The target is protein yeeZ from Cytophagales.

Target sequence: MMNTSKRTCSLIGLGWLGLPLAERLLTLGYRVSGSTTTPDKVATLRHKGIHAIELRLSPAPEGDLPTLLDTDVLVVNVPPRAGQFGDQYHPEQMRLLAEAVRGSRIQHIIYVSSTSVYPELSRDVYEEDVQSPAQSAAPALATAEQYWLALAPERAVTVVRCAGLMGGSRIPGKYVAGRTVESGTLPVNYLHQVDAVGLLSAVIEQGLAGTFNAVAPQHPTREAVYRQSCAAFGYAEPTFVTPDKPLPFKRINGDRLTQATAYRFVYPDPLSFPYQP

Starting binder: DDDDFTDEQIDRLWEVLKRKARRYVRRNGLDPGDPDAADAFFLDEFFEYMRGYDSDSSSDSAFDDALEDFENL

Co-folded model of the target and the binder:
């Protein structure tokens, strides 16, 4: 039996999420290339078995983009840049990159987006709640999504809207230690790093196309999560104050991706997330 | 292989959260209320943004650049 599941994957953006995803794909038998803007990291990445390529998006691609795009699967995990360039910089980076991809052999593109596209609708929120920039709390990011989606259906395109990523040394209680919090009654929309990698791996393995939320299925209150992590790691407990008016919120529903992939969460409950302080 | 932000970096983050919250309130004509309470509102968005932060090349200037980008989104 010929094993046709061994494919090449390139990741543009190897940061906090991208590097463990690359390492996971290596264990799954992929040949993995990855971009870095940090020349000093190239040797380290190659020691891990990743074909490291220096690339910058300024906003046009600068570096060996043709080698990076000589791949079956492309993961785009580029954080938005705004700074002095404004919120249209990231969409322009994505427009130029998507145009270069149009001429490539890539069969499947995964764009890592964010649940920040959703406004605070004070209800459960589904992928259909943002189908255009006009509906989005982050119109520039929704525009960037549209540039990638325009490559479908000739190629499989997946937009994965990730919720707030936690794990490792990213411990919720650390960031609120000793502070006053009015948002304590709001549900969290978190995703553990292990499950972010697992869901993205499942998308890649299955060739899944479409727009999907990636979020842990349980949404405890911020108060419960902050108290738990403060107690567990010795951070000063915050002071919770009830606001005069209810705060708007969103509760991101991730069922579409879970059902489509049959993925089973390792950490479905943010109250049980492990950390490595 | 993971970020361990200093107390000073977290303080700088909170100054950004406060500024974003104040801009949001002004632009939307809302009651300003307690700024510290409003800016916890943006903390979860910071974690969404930081999915791409490169922990192996982290420096104080790299963290400040990430904060500047986040503030202007």
């Amino acid at each position: 039996m010929m094993n046709t599941s061994k494919r090449t994957c390139s990741l543009i953006g190897l940061g906090w999420l991208g590097l463990p995803l690359a390492e996971r794909l290596l264990t799954l038998g992929y040949r993995v290339s990855g971009s870095t803007t940090t020349p000093d990291k190239v040797a380290t990445l190659r020691h891990k078995g990743i074909h490291a390529i220096e690339l910058r998006l300024s906003p046009a691609p600068e570096g060996d983009l043709p080698t990076l795009l000589d791949t079956d699967v492309l993961v785009v995990n580029v954080p938005p840049r705004a700074g002095q360039f404004g919120d249209q910089y990231h969409p322009e980076q994505m427009r130029l990159l998507a145009e270069a991809v149009r001429g490539s052999r890539i069969q499947h593109i995964i764009y890592v987006s964010s649940t920040s596209v959703y406004p605070e609708l004070s209800r459960d929120v589904y992928e259909e709640d943002v189908q255009s920039p006009a509906q989005s709390a982050a119109p520039a990011l929704a525009t960037a999504e549209q540039y990638w989606l325009a490559l479908a259906p000739e190629r499989a395109v997946t937009v994965v809207r990730c919720a707030g990523l936690m794990g490792g040394s990213r411990i919720p209680g650390k960031y609120v230690a000793g502070r006053t919090v009015e948002s304590g009654t709001l549900p969290v929309n978190y995703l553990h790093q292990v499950d972010a990698v697992g869901l993205l791996s499942a998308v890649i393995e299955q060739g899944l196309a479409g727009t999907f939320n990636a979020v842990a299925p349980q949404h405890p209150t911020r108060e419960a999560v902050y108290r738990q992590s403060c107690a567990a790691f010795g951070y000063a407990e915050p002071t919770f104050v009830t606001p005069d008016k209810p705060l708007p919120f969103k509760r991101i529903n991730g069922d579409r991706l879970t059902q489509a992939t049959a993925y089973r969460f390792v950490y479905p409950d943010p109250l049980s997330f492990p950390y490595q302080p | 292989d993971d970020d361990d932000f200093t107390d000073e970096q977290i303080d700088r983050l909170w100054e950004v959260l406060k500024r974003k919250a104040r801009r949001y309130v002004r632009r939307n004509g809302l009651d300003p209320g307690d700024p510290d309470a409003a800016d916890a509102f943006f903390l979860d968005e910071f974690f969404e943004y930081m999915r791409g932060y490169d922990s192996d090349s982290s420096s104080d200037s790299a963290f400040d650049d990430a904060l500047e980008d986040f503030e202007n989104l």

All structures and outcomes here come from computed predictions, with no measurement of binding.

Problem: How does the starting binder fare with A37G in a loop and A40E and Y49F in helix 2?

Solution: It comes out ahead in the prediction and becomes the current lead. Ala40 offered only a backbone hydrogen bond to target Arg222, whereas Glu40 rests against target Val181 and hydrogen-bonds to Ser183 and the Glu182 backbone. Gly37 and Phe49 both lose some packing, so Glu40 is the likeliest contributor, though it is not tested alone.

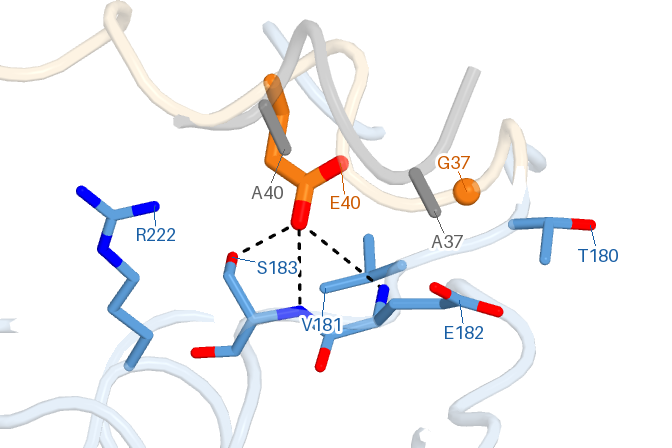
A40E and A37G near target Val181, Glu182, Ser183 and Arg222, with old side chains gray, new ones orange and target residues blue. Dashes in these pictures mark polar contacts in a single prediction; the description keeps to bonds found in a majority of the models.

Problem: What do the loop replacements D54S and S57I do?

Solution: The ranking hardly moves, and the lead stays. Ser54 trades a salt bridge with target Lys41 for a hydrogen bond, which may compensate. Position 57 has no lasting contact either way.

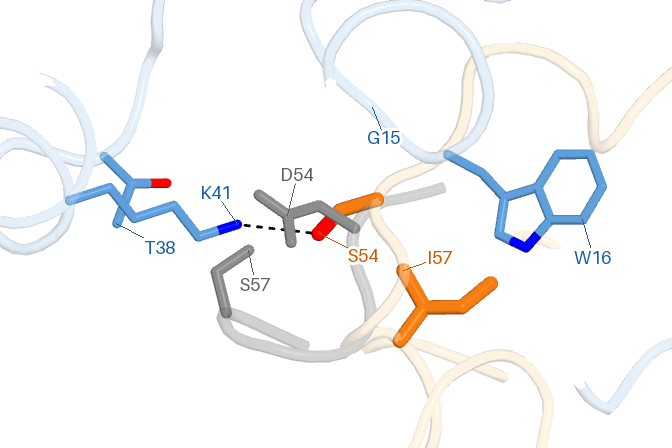
D54S and S57I beside target Trp16, Thr38 and Lys41.

Problem: Helix 2 receives A38D, E40L and M50R. What follows?

Solution: This variant ranks far lower and is dropped. It cannot be placed reliably on the target, so its contacts are unknown. Leucine cannot reproduce Glu40's side-chain hydrogen bonds, but either new charge could also be responsible.

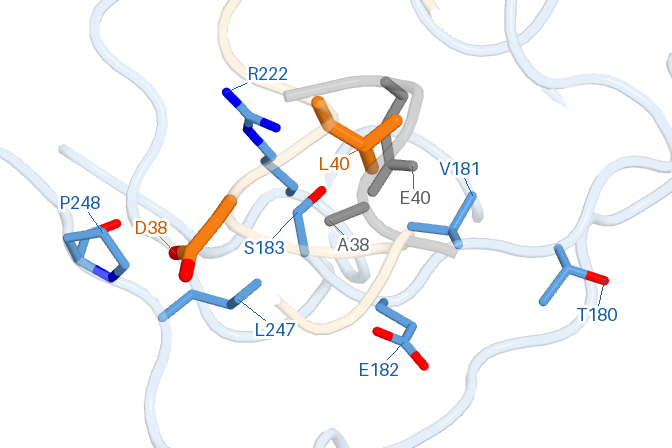
E40L and A38D laid onto the earlier pose, near target Glu182, Ser183 and Leu247.

Problem: How does loop replacement D4Q fare with E40L and D44M in helix 2?

Solution: The predicted effect is strongly negative, leaving the lead unchanged. No dependable arrangement emerges. Removing these carboxylates plausibly costs Glu40's hydrogen bonds and the salt bridges from Asp4 and Asp44 to target Lys174 and Arg222, respectively.

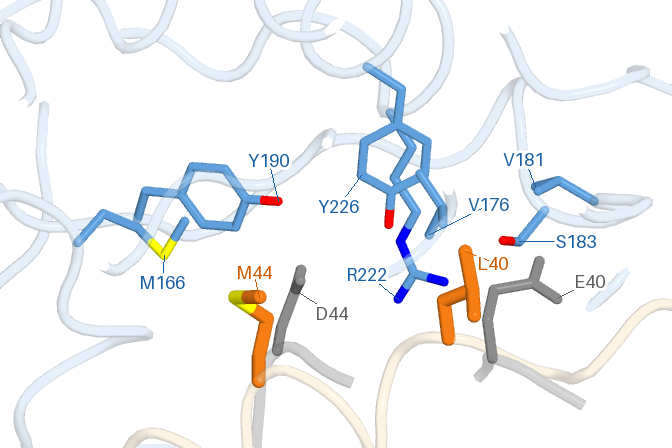
E40L and D44M among target Ser183, Tyr190 and Arg222.

Problem: What about F5W and D34T in loops, plus I10K in helix 1?

Solution: The variant is far inferior by the score and is discarded. Trp5 and Lys10 still touch target Tyr175, but binder positions 4, 5 and 10 all lose contact with target Lys174, which the new lysine may repel. Thr34 also gives up a salt bridge to target Lys245.

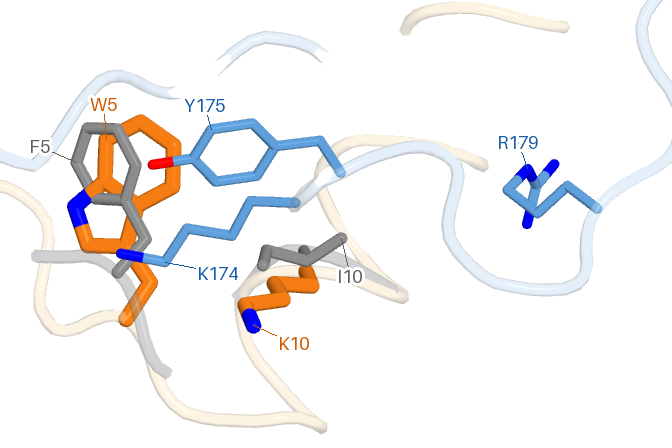
I10K and F5W beside target Lys174, Tyr175 and Arg179.

Problem: Where does a variant with loop replacement D34R and helix 2 replacements A38Y and D44E rank?

Solution: It ranks higher and takes over as lead. Arg34 pairs with target Asp244, replacing Asp34's bridge to target Lys245. Tyr38 lies against target Leu247 and Pro248, where alanine offered little. The longer Glu44 exchanges a salt bridge to target Arg222 for hydrogen bonds to Asn189, staying against Tyr190. Any of the three may contribute.

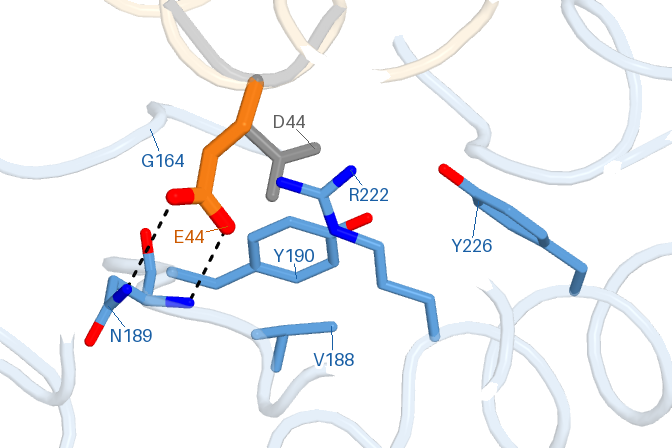
D44E among target Asn189, Tyr190 and Arg222.

Problem: What is the effect of L13P in helix 1 with E40D and F49K in helix 2?

Solution: The variant falls far behind in the prediction and is not kept. Its placement is uncertain. Proline may disrupt the helix where Leu13 met target Tyr175, aspartate shortens Glu40's reach, and lysine puts a charge where Phe49 met target Pro79 and Pro80.

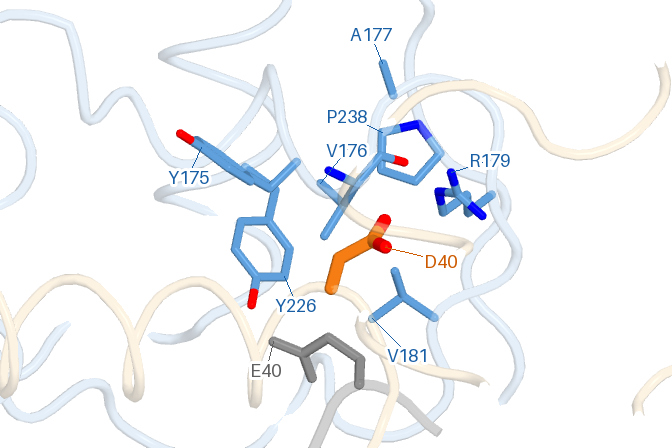
E40D laid onto the earlier pose, near target Arg179, Val181 and Tyr226.

Problem: Suppose D2I, in the first loop, accompanies Y38S and F47R in helix 2. What happens?

Solution: The ranking drops sharply, so the lead stands. With no trustworthy complex, the suspects are two lost rings: Tyr38 against target Leu247 and Pro248, and Phe47 against target Met166, Arg170 and Tyr175. Arg47 might also repel target Arg170.

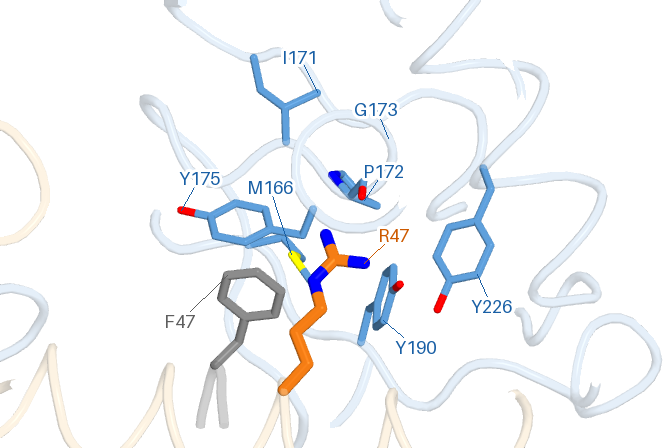
F47R laid onto the earlier pose, near target Met166, Tyr175 and Tyr190.

Problem: How do Y24I in helix 1 and F47L and F49I in helix 2 compare with the lead?

Solution: They are far inferior by the score and are set aside. No reliable binding arrangement appears. All three swap rings for smaller aliphatic groups, suggesting that hydrophobicity alone is insufficient, although losing Tyr24's hydrogen bond to target Glu120 could also matter.

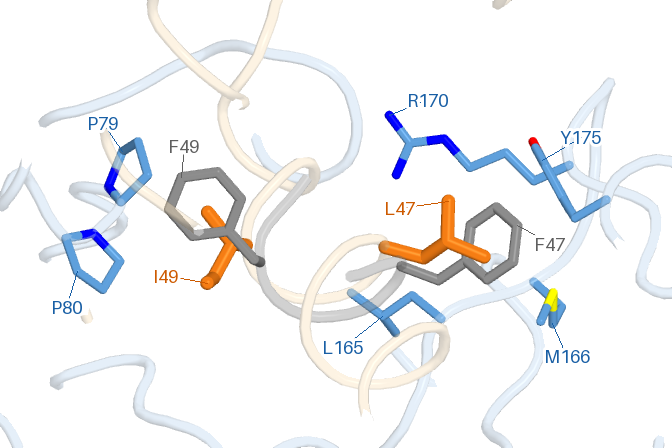
F47L and F49I beside target Pro79, Pro80, Met166 and Tyr175.

Problem: G37A, Y38A and F49Y restore starting residues in and just before helix 2. What results?

Solution: The prediction is about level, and the lead is retained. Ala38 loses the packing on target Leu247 and Pro248, perhaps offset by Ala37 meeting target Glu182. Either ring at position 49 covers target Pro79 and Pro80.

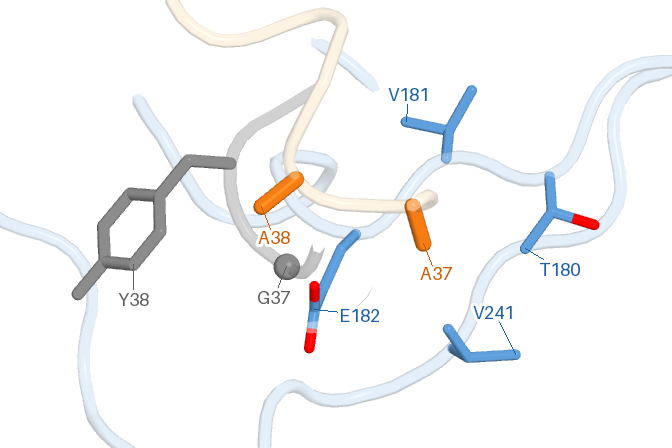
G37A and Y38A near target Val181 and Glu182, with the old binder laid onto the new pose.

Problem: How does loop replacement G37A fare alongside F41I and R51S in helix 2?

Solution: It roughly ties with the lead, which remains. Ile41 keeps contact with target Glu120 and Pro248. Ser51 loses arginine's hydrogen bonds to target Asn77 and Val112 but bonds to the backbone of Ala163 and Leu165. New bonds from binder Asp54 to target Gly15 and Trp16 may also compensate.

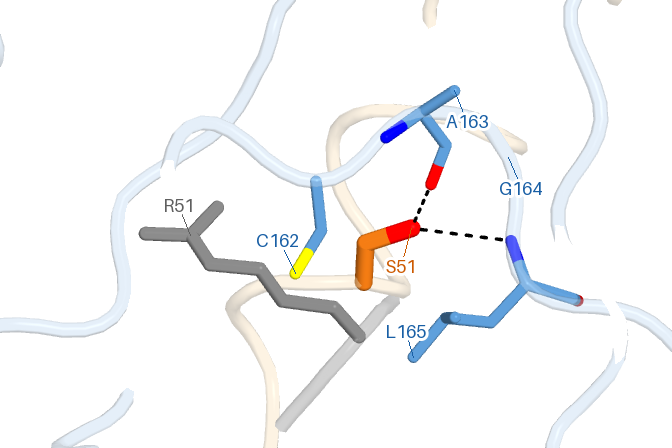
R51S near target Cys162, Ala163 and Leu165, with the old binder laid onto the new pose.

Problem: What do E48T and G52V do in helix 2?

Solution: Their predicted effect is positive, making this the current lead. Thr48 preserves glutamate's hydrogen bond to target Ser114 and adds one to Ser116, without carrying a charge. Val52 nestles against target Asn77, Val78 and Pro79, apparently filling space glycine left open. Their contributions cannot be separated.

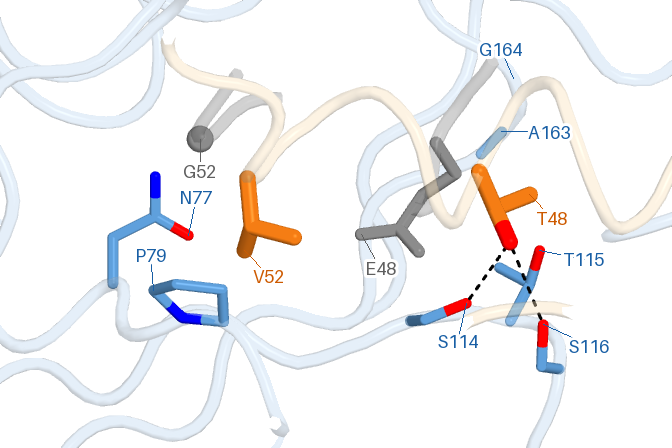
E48T and G52V among target Asn77, Pro79, Ser114 and Ser116.

Problem: What happens with loop replacement D3N plus E40K and F41Y in helix 2?

Solution: The variant ranks lower and is not adopted. Asn3 loses the salt bridge to target Arg170. Lys40 leans on target Arg222 and abandons the hydrogen bonds to Glu182 and Ser183. Tyr41 still meets target Glu120, so the lost acids seem the likelier cause.

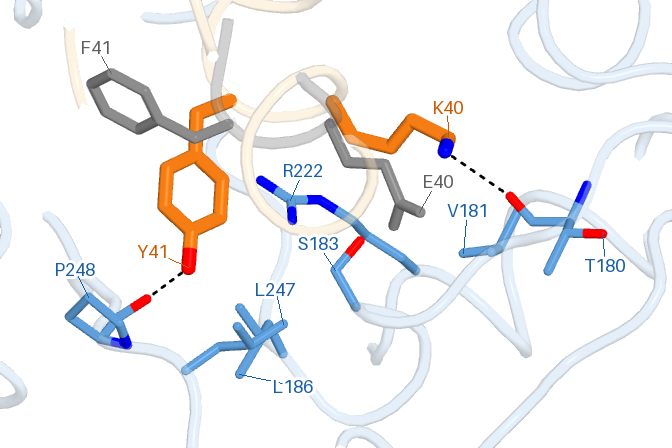
E40K and F41Y near target Ser183, Arg222 and Pro248.

Problem: How do E45R in helix 2, S57I in a loop and D60E in helix 3 fare?

Solution: The predicted effect is neutral, so the lead holds. Glu45 paired with target Lys250 while sitting near Glu120; Arg45 reverses this, apparently exchanging one attraction and repulsion for another. Positions 57 and 60 make no consistent contact.

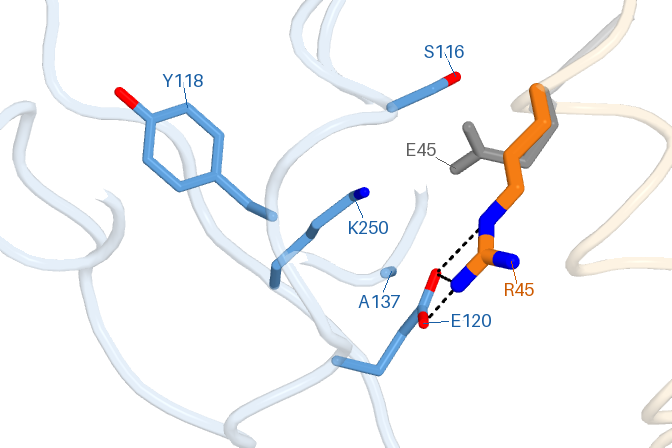
E45R beside target Ser116, Glu120 and Lys250.

Problem: What comes of R51A in helix 2 with D54S in the following loop?

Solution: The pair comes out behind in the prediction and is dropped. Ala51 still touches target Leu165 but loses Asn77, Ser113 and Ser114. Ser54 forfeits the bridge to target Lys41, this time without a substitute hydrogen bond. Since D54S was tolerated earlier, alanine or the combination is the more probable cause.

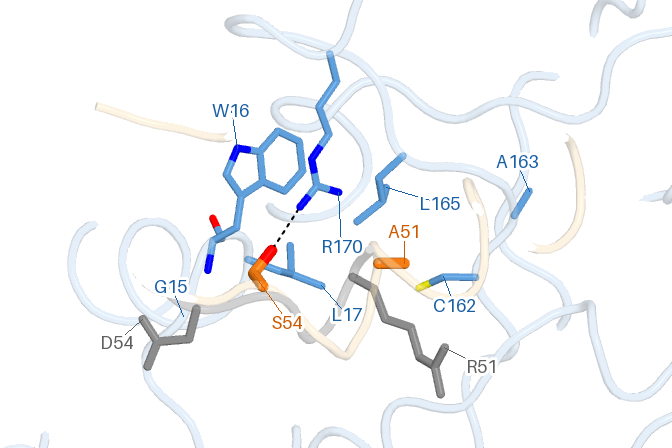
R51A and D54S near target Gly15, Trp16 and Leu165.

The best design overall carries D34R, A37G, A38Y, A40E, D44E, E48T, Y49F and G52V. It ranks far higher than the start, with a confidently predicted interface.

Final binder: DDDDFTDEQIDRLWEVLKRKARRYVRRNGLDPGRPDGYDEFFLEEFFTFMRVYDSDSSSDSAFDDALEDFENL

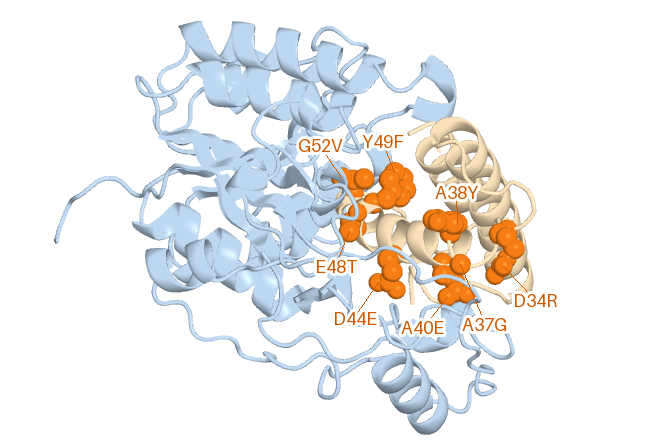
The final complex, with the target pale blue, the binder pale orange and side chains that differ from the start as orange spheres.

The predictions favor an interface built on binder helix 2, although every variant combines replacements, so individual preferences are inferred. Glutamate suits position 40, facing target Glu182 and Ser183, and position 44, facing target Tyr190 and Arg222. Aromatic rings suit position 47, against target Met166 and Tyr175, and position 49, against target Pro80. A small hydroxyl-bearing residue at 48 and a compact hydrophobic one at 52 are favored together, while position 51 accepts arginine or serine, both capable of hydrogen bonding.

Outside that helix, the predictions favor acids at binder positions 3 and 4 for target Arg170 and Lys174, and hydrophobic residues at 5, 10 and 13 around target Tyr175. Positions 37, 45 and 57 appear more forgiving. The changes to avoid are those found in lower-ranking variants, especially replacing Glu40 or Phe47, removing the acids at 3, 4 or 44, placing lysine at 10 or 49, and putting proline into helix 1.